# Heavy- and light-chain swaps in an antibody against a thioredoxin-like protein

The target was a bacterial thioredoxin-like fold domain-containing protein.

Target sequence: MKSVKVFGPGCKRCETTEKMVRDAAAKLGIDVAIEKVTDARSIAIAGVMSTPGLAVDGKLVHAGGLPDEARLEKWLTA

Starting antibody Fv, numbered sequentially along each chain: VH: QVQLVQSGAEVKKPGASVKVSCKASGYTSTVRLYHWVRQAPGQGLEWMGRIVIGLGTTKYAPRLQDRVTMTRDTSTSTVYMELSSLRSEDTAVYYCARKGSPSWSDSSPLDYWGQGTTVTVSS VL: DVVMTQSPLSLPVTLGQPASISCKSSQSLQHNKDLTFLNWFQQRPGQSPRRLIYKASNRASGVPDRFSGSGSGTDFTLKISRVEAEDVGVYYCMQSFTEPLTFGQGTRLEIK

All structures and binding outcomes here came from computation rather than experiment.

## Heavy Val31Asp, heavy Trp104Arg and light His31Ser

Heavy Val31Asp and Trp104Arg with light His31Ser ranked about the same as the start, which remained the current lead. Neither design could be placed reliably on the target, so contacts offered no explanation.

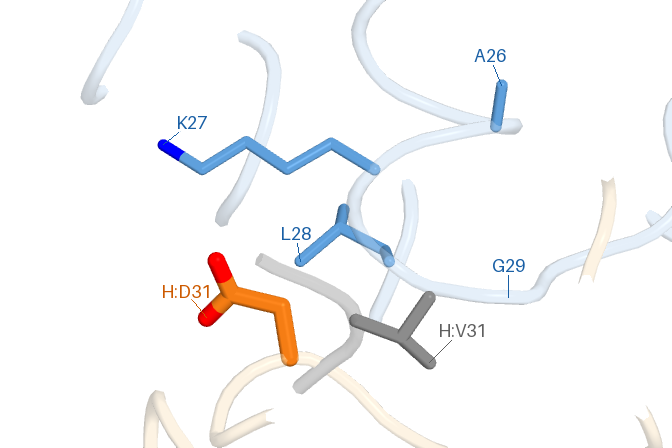
Heavy Val31Asp, with the old side chain in gray, the new in orange, and target Ala26, Lys27, Leu28 and Gly29 in blue. In every panel, a dashed line is a polar contact in that particular model; the text follows the consensus of the predictions, so the two can differ.

## Heavy Leu33Tyr

Heavy Leu33Tyr ranked worse and was dropped. It put a larger, aromatic side chain into CDR-H1, but the modelled complexes were too uncertain to reveal a cause.

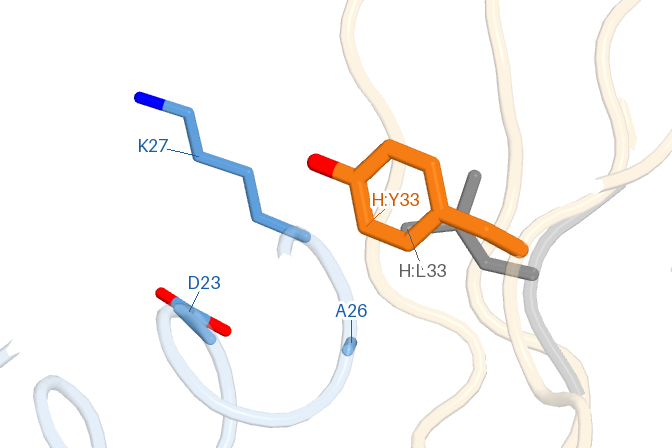
Heavy Leu33Tyr near target Asp23, Ala26 and Lys27, with the old binder overlaid on the new pose.

## Heavy Arg50Leu, heavy Trp104Asp and light Phe37Met

Combining heavy Arg50Leu and Trp104Asp with light Phe37Met left the ranking essentially unchanged, and the current lead stayed. The candidate shed a positive charge and two aromatic side chains, and its placement remained unresolved.

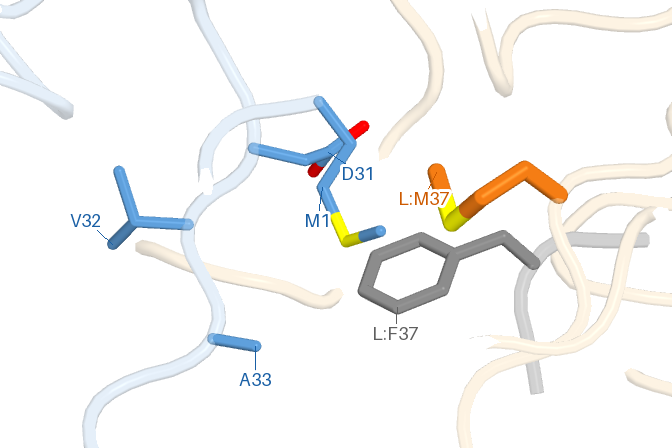
Light Phe37Met beside target Met1, Asp31, Val32 and Ala33.

## Heavy Leu33Trp

With heavy Leu33Trp, the candidate ranked worse and was set aside. No dependable contacts were available, but the parallel with tyrosine suggested that this position disfavored bulky rings.

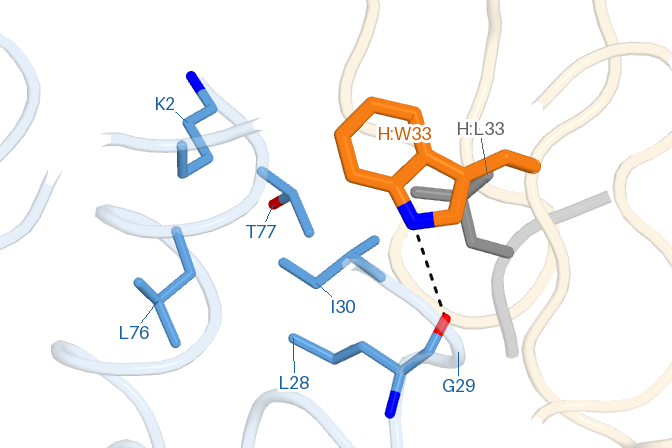
Heavy Leu33Trp among target Leu28, Ile30, Leu76 and Thr77.

## Heavy Gly54Thr and light Ser96Thr

Heavy Gly54Thr paired with light Ser96Thr ranked better and became the current lead. A credible binding arrangement now appeared. In CDR-H2, heavy Thr54 hydrogen-bonded to target Glu73. In CDR-L3, light Thr96 hydrogen-bonded to target Asp31 and, backbone to backbone, to target Met1. Threonine offers acidic partners a hydroxyl, and its branching may have steadied the loops, though neither swap could be credited alone.

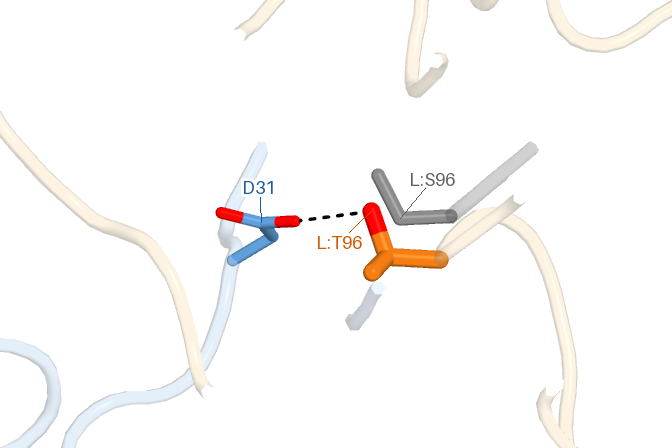
Light Ser96Thr next to target Asp31.

## Heavy Ser107Lys and light Phe97Met

Heavy Ser107Lys with light Phe97Met ranked roughly level with the current lead and was not kept. In CDR-H3, heavy Ser107 had hydrogen-bonded to target Asp31, which lysine only grazed despite its opposite charge. Light Met97 rested against target Met1 as phenylalanine had, but without the backbone hydrogen bond. These losses did not show in the ranking.

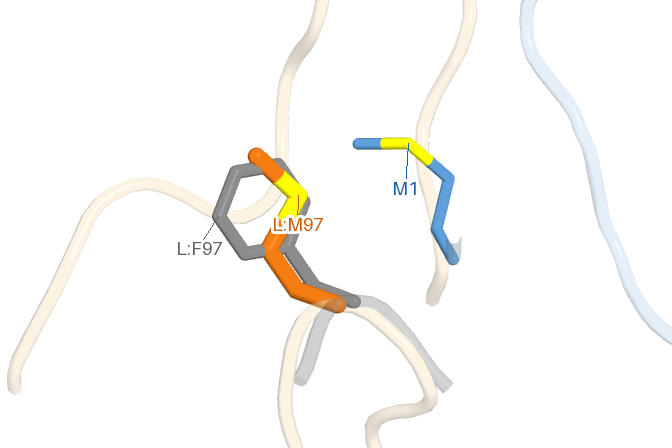
Light Phe97Met alongside target Met1.

## Heavy Ser107Asp, light Leu35Lys and light Phe37Ile

The candidate carrying heavy Ser107Asp, light Leu35Lys and light Phe37Ile ranked far worse and lost its reliable placement. Previously, heavy Ser107 had bonded to target Asp31, while in CDR-L1 light Leu35 had lain against target Ala33 and light Phe37 against target Met1 and Asp31. An acid facing an acid, a charge on a nonpolar patch or the missing ring could each have hurt.

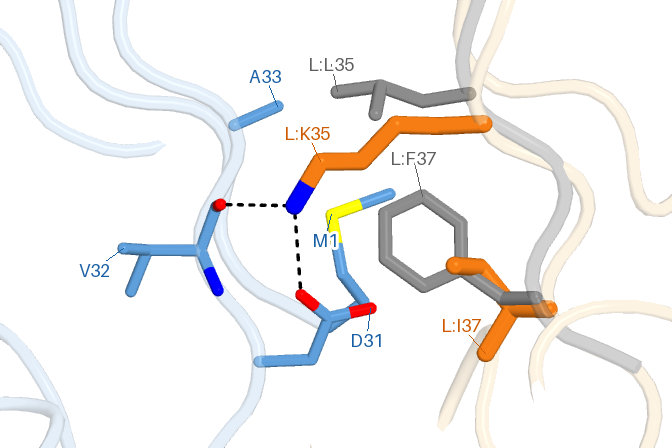
Light Phe37Ile and Leu35Lys with target Met1, Asp31, Val32 and Ala33.

## Heavy Leu33Phe, heavy Pro102Leu and light Leu35Phe

Heavy Leu33Phe and Pro102Leu, together with light Leu35Phe, ranked far worse. In the current lead, heavy Leu33 met target Leu28, heavy Pro102 brushed target Ala26 and light Leu35 met target Ala33. With all three enlarged, no trustworthy arrangement remained. The ring at heavy position 33 was a plausible contributor, given the earlier aromatic swaps.

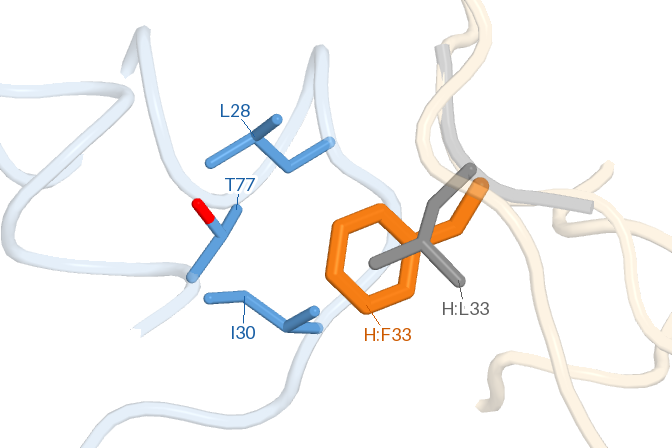
Heavy Leu33Phe near target Leu28, Ile30 and Thr77.

## Heavy Pro102Met

Heavy Pro102Met made little difference to the ranking, so proline stayed. Methionine leaned on target Lys27, whereas proline had only skimmed target Ala26. The added contact perhaps offset the loss of proline's rigidity in CDR-H3.

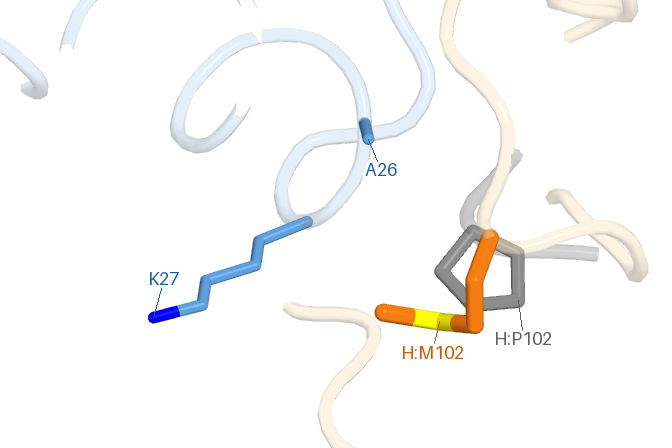
Heavy Pro102Met beside target Ala26 and Lys27.

## Heavy Gly100Gln

Heavy Gly100Gln ranked far better and was carried forward. Neither residue at this CDR-H3 position held a lasting target contact, so the benefit was probably indirect: replacing flexible glycine can restrict a loop's shape. Elsewhere, heavy Pro109 settled against target Asp31, and heavy Lys59 hydrogen-bonded to the backbone of target Ala78, although it also approached the like-charged target Lys2.

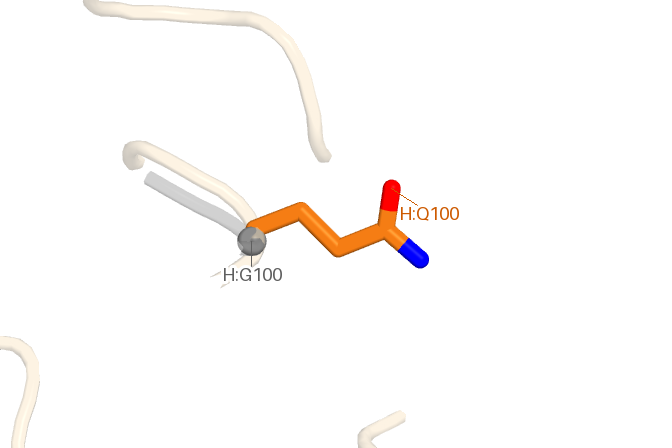
Heavy Gly100Gln, with no target residue near enough to draw.

## Heavy Thr57Tyr, heavy Ser108His and light Phe37Val

Together, heavy Thr57Tyr, heavy Ser108His and light Phe37Val ranked far worse. Light Val37 scarcely reached target Met1 and Asp31, which the broader phenylalanine had covered, and heavy His108 lost serine's faint contact with that aspartate. Heavy Tyr57 lay against target Lys74, whereas threonine had grazed target Thr77, but heavy Leu55 lost its hold on that lysine. Heavy Lys59 also lost its bond to target Ala78. The cost could not be assigned to one swap.

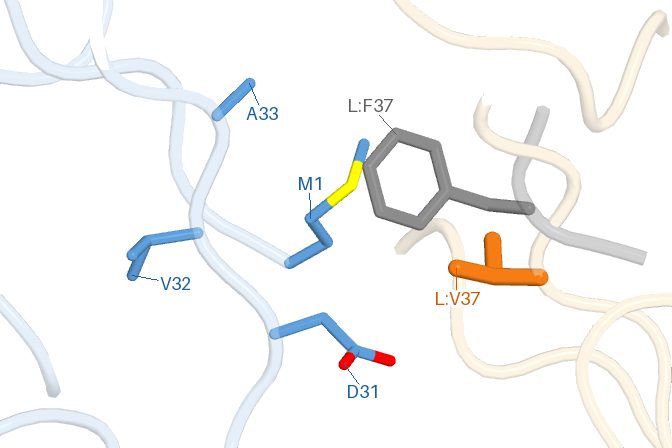
Light Phe37Val facing target Met1, Asp31, Val32 and Ala33.

## Heavy Thr30Asp and heavy Leu33Trp

The CDR-H1 pair heavy Thr30Asp and Leu33Trp ranked far worse, leaving the binding geometry uncertain. Heavy Thr30 had lightly touched target Lys27, and heavy Leu33 had shared a backbone hydrogen bond with target Leu28. Tryptophan was the likelier cause, having already ranked worse alone.

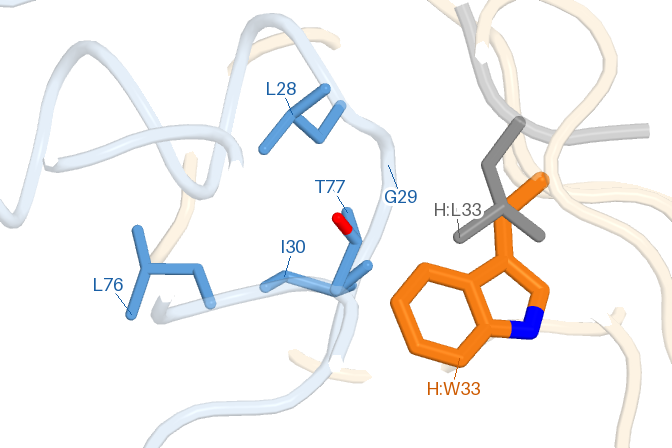
Heavy Leu33Trp with target Leu28, Gly29, Ile30, Leu76 and Thr77.

## Heavy Lys99Arg, heavy Trp104Tyr and light Thr96Ser

Heavy Lys99Arg and Trp104Tyr plus light Thr96Ser ranked far worse. Heavy Arg99 kept lysine's contact with target Gly29 and added a hydrogen bond to its backbone, contact with target Ile30 and a salt bridge to target Asp31. However, heavy Tyr104 lost tryptophan's contacts with target Arg22 and Val32, light Ser96 lost the bond to target Asp31, and heavy Lys59 and Pro109 disengaged. The losses apparently outweighed the gains.

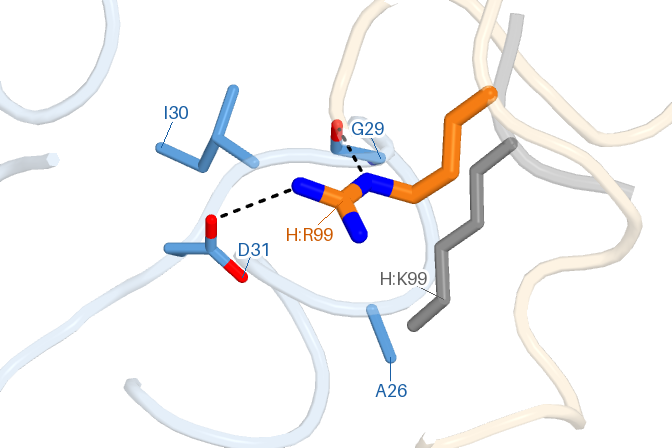
Heavy Lys99Arg near target Ala26, Gly29, Ile30 and Asp31.

## Heavy Thr30Asp, heavy Ser101Glu and heavy Trp104Tyr

The combination of heavy Thr30Asp, Ser101Glu and Trp104Tyr ranked better and became the current lead. Heavy Asp30 turned a glancing contact with target Lys27 into a salt bridge, a plausible but unisolated source of the gain. Heavy Glu101 lost serine's slight touch on target Ala26, and heavy Tyr104 retained target Arg22 but not Val32.

Elsewhere, heavy Leu33 and Pro102 nestled against target Leu28 and Ala26, respectively, while target Asp31 gained a hydrogen bond from heavy Ser108 and lost contact with heavy Pro109.

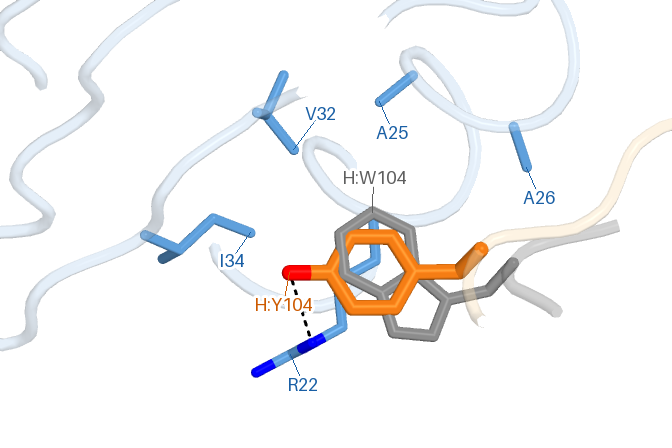
Heavy Trp104Tyr among target Arg22, Ala25, Val32 and Ile34.

## Heavy Tyr104Trp

Heavy Tyr104Trp ranked better and was kept. Tyrosine had contacted only target Arg22, whereas tryptophan also spanned target Ala25, Val32 and Ile34. Its larger ring system probably covered this mostly nonpolar patch more fully, suggesting that the previous candidate had advanced despite its tyrosine.

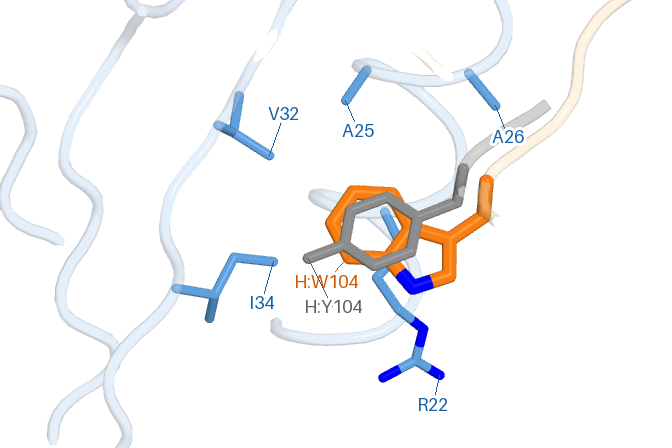
Heavy Tyr104Trp among target Arg22, Ala25, Val32 and Ile34.

## Heavy Arg50Thr

With heavy Arg50Thr, the candidate ranked far worse. This CDR-H2 arginine had rested on target Thr77 and hydrogen-bonded to its backbone, while threonine, presumably too short, made no stable contact. Heavy Lys59 bonded to the backbone of target Ala78 but sat near the positive target Lys2, and evidently did not compensate.

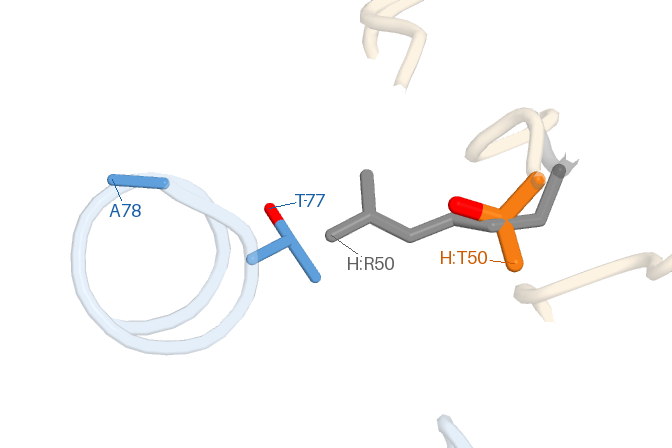
Heavy Arg50Thr beside target Thr77 and Ala78.

## The top-ranked design

The candidate made by heavy Tyr104Trp was best overall, ranking far better than the start, with a confidently predicted interface. It differed from the start by heavy Thr30Asp, Gly54Thr, Gly100Gln and Ser101Glu, and light Ser96Thr.

Final sequence: VH: QVQLVQSGAEVKKPGASVKVSCKASGYTSDVRLYHWVRQAPGQGLEWMGRIVITLGTTKYAPRLQDRVTMTRDTSTSTVYMELSSLRSEDTAVYYCARKQEPSWSDSSPLDYWGQGTTVTVSS VL: DVVMTQSPLSLPVTLGQPASISCKSSQSLQHNKDLTFLNWFQQRPGQSPRRLIYKASNRASGVPDRFSGSGSGTDFTLKISRVEAEDVGVYYCMQTFTEPLTFGQGTRLEIK

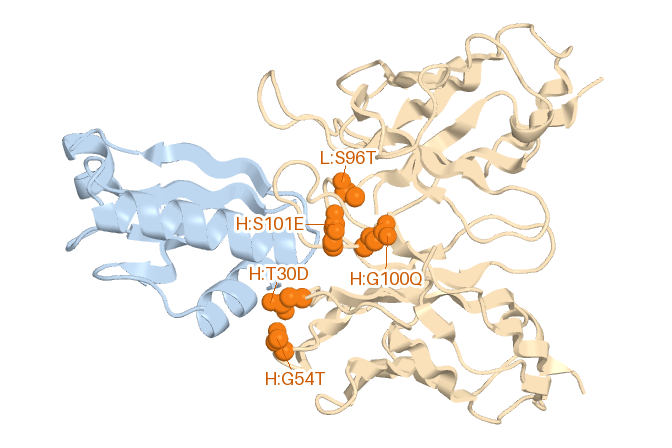
The whole final complex, with the target pale blue, the binder pale orange and side chains that differ from the start as orange spheres.

## What the predictions favored

Against the target's helices, the predictions favored an acid at heavy position 30 for target Lys27 and a hydroxyl at heavy 54 for target Glu73, though both arrived with other swaps. Single swaps supported tryptophan at heavy 104 over the patch around target Val32, a long arginine at heavy 50 for target Thr77, leucine at heavy 33 against target Leu28, and glutamine over glycine at heavy 100. Heavy Arg32, never varied, formed salt bridges with target Glu69 and Glu73.

Around target Met1 and Asp31, the preferred design combined aromatic light Phe37 and Phe97 with small hydrogen-bonding residues, light Thr96 and heavy Ser108.

The predictions argued against aromatic rings at heavy 33 and, once the binder was reliably placed, against smaller side chains at heavy 50 and 104. Shrinking light Phe37 to isoleucine or valine also looked unfavorable, although that evidence came only from combined swaps.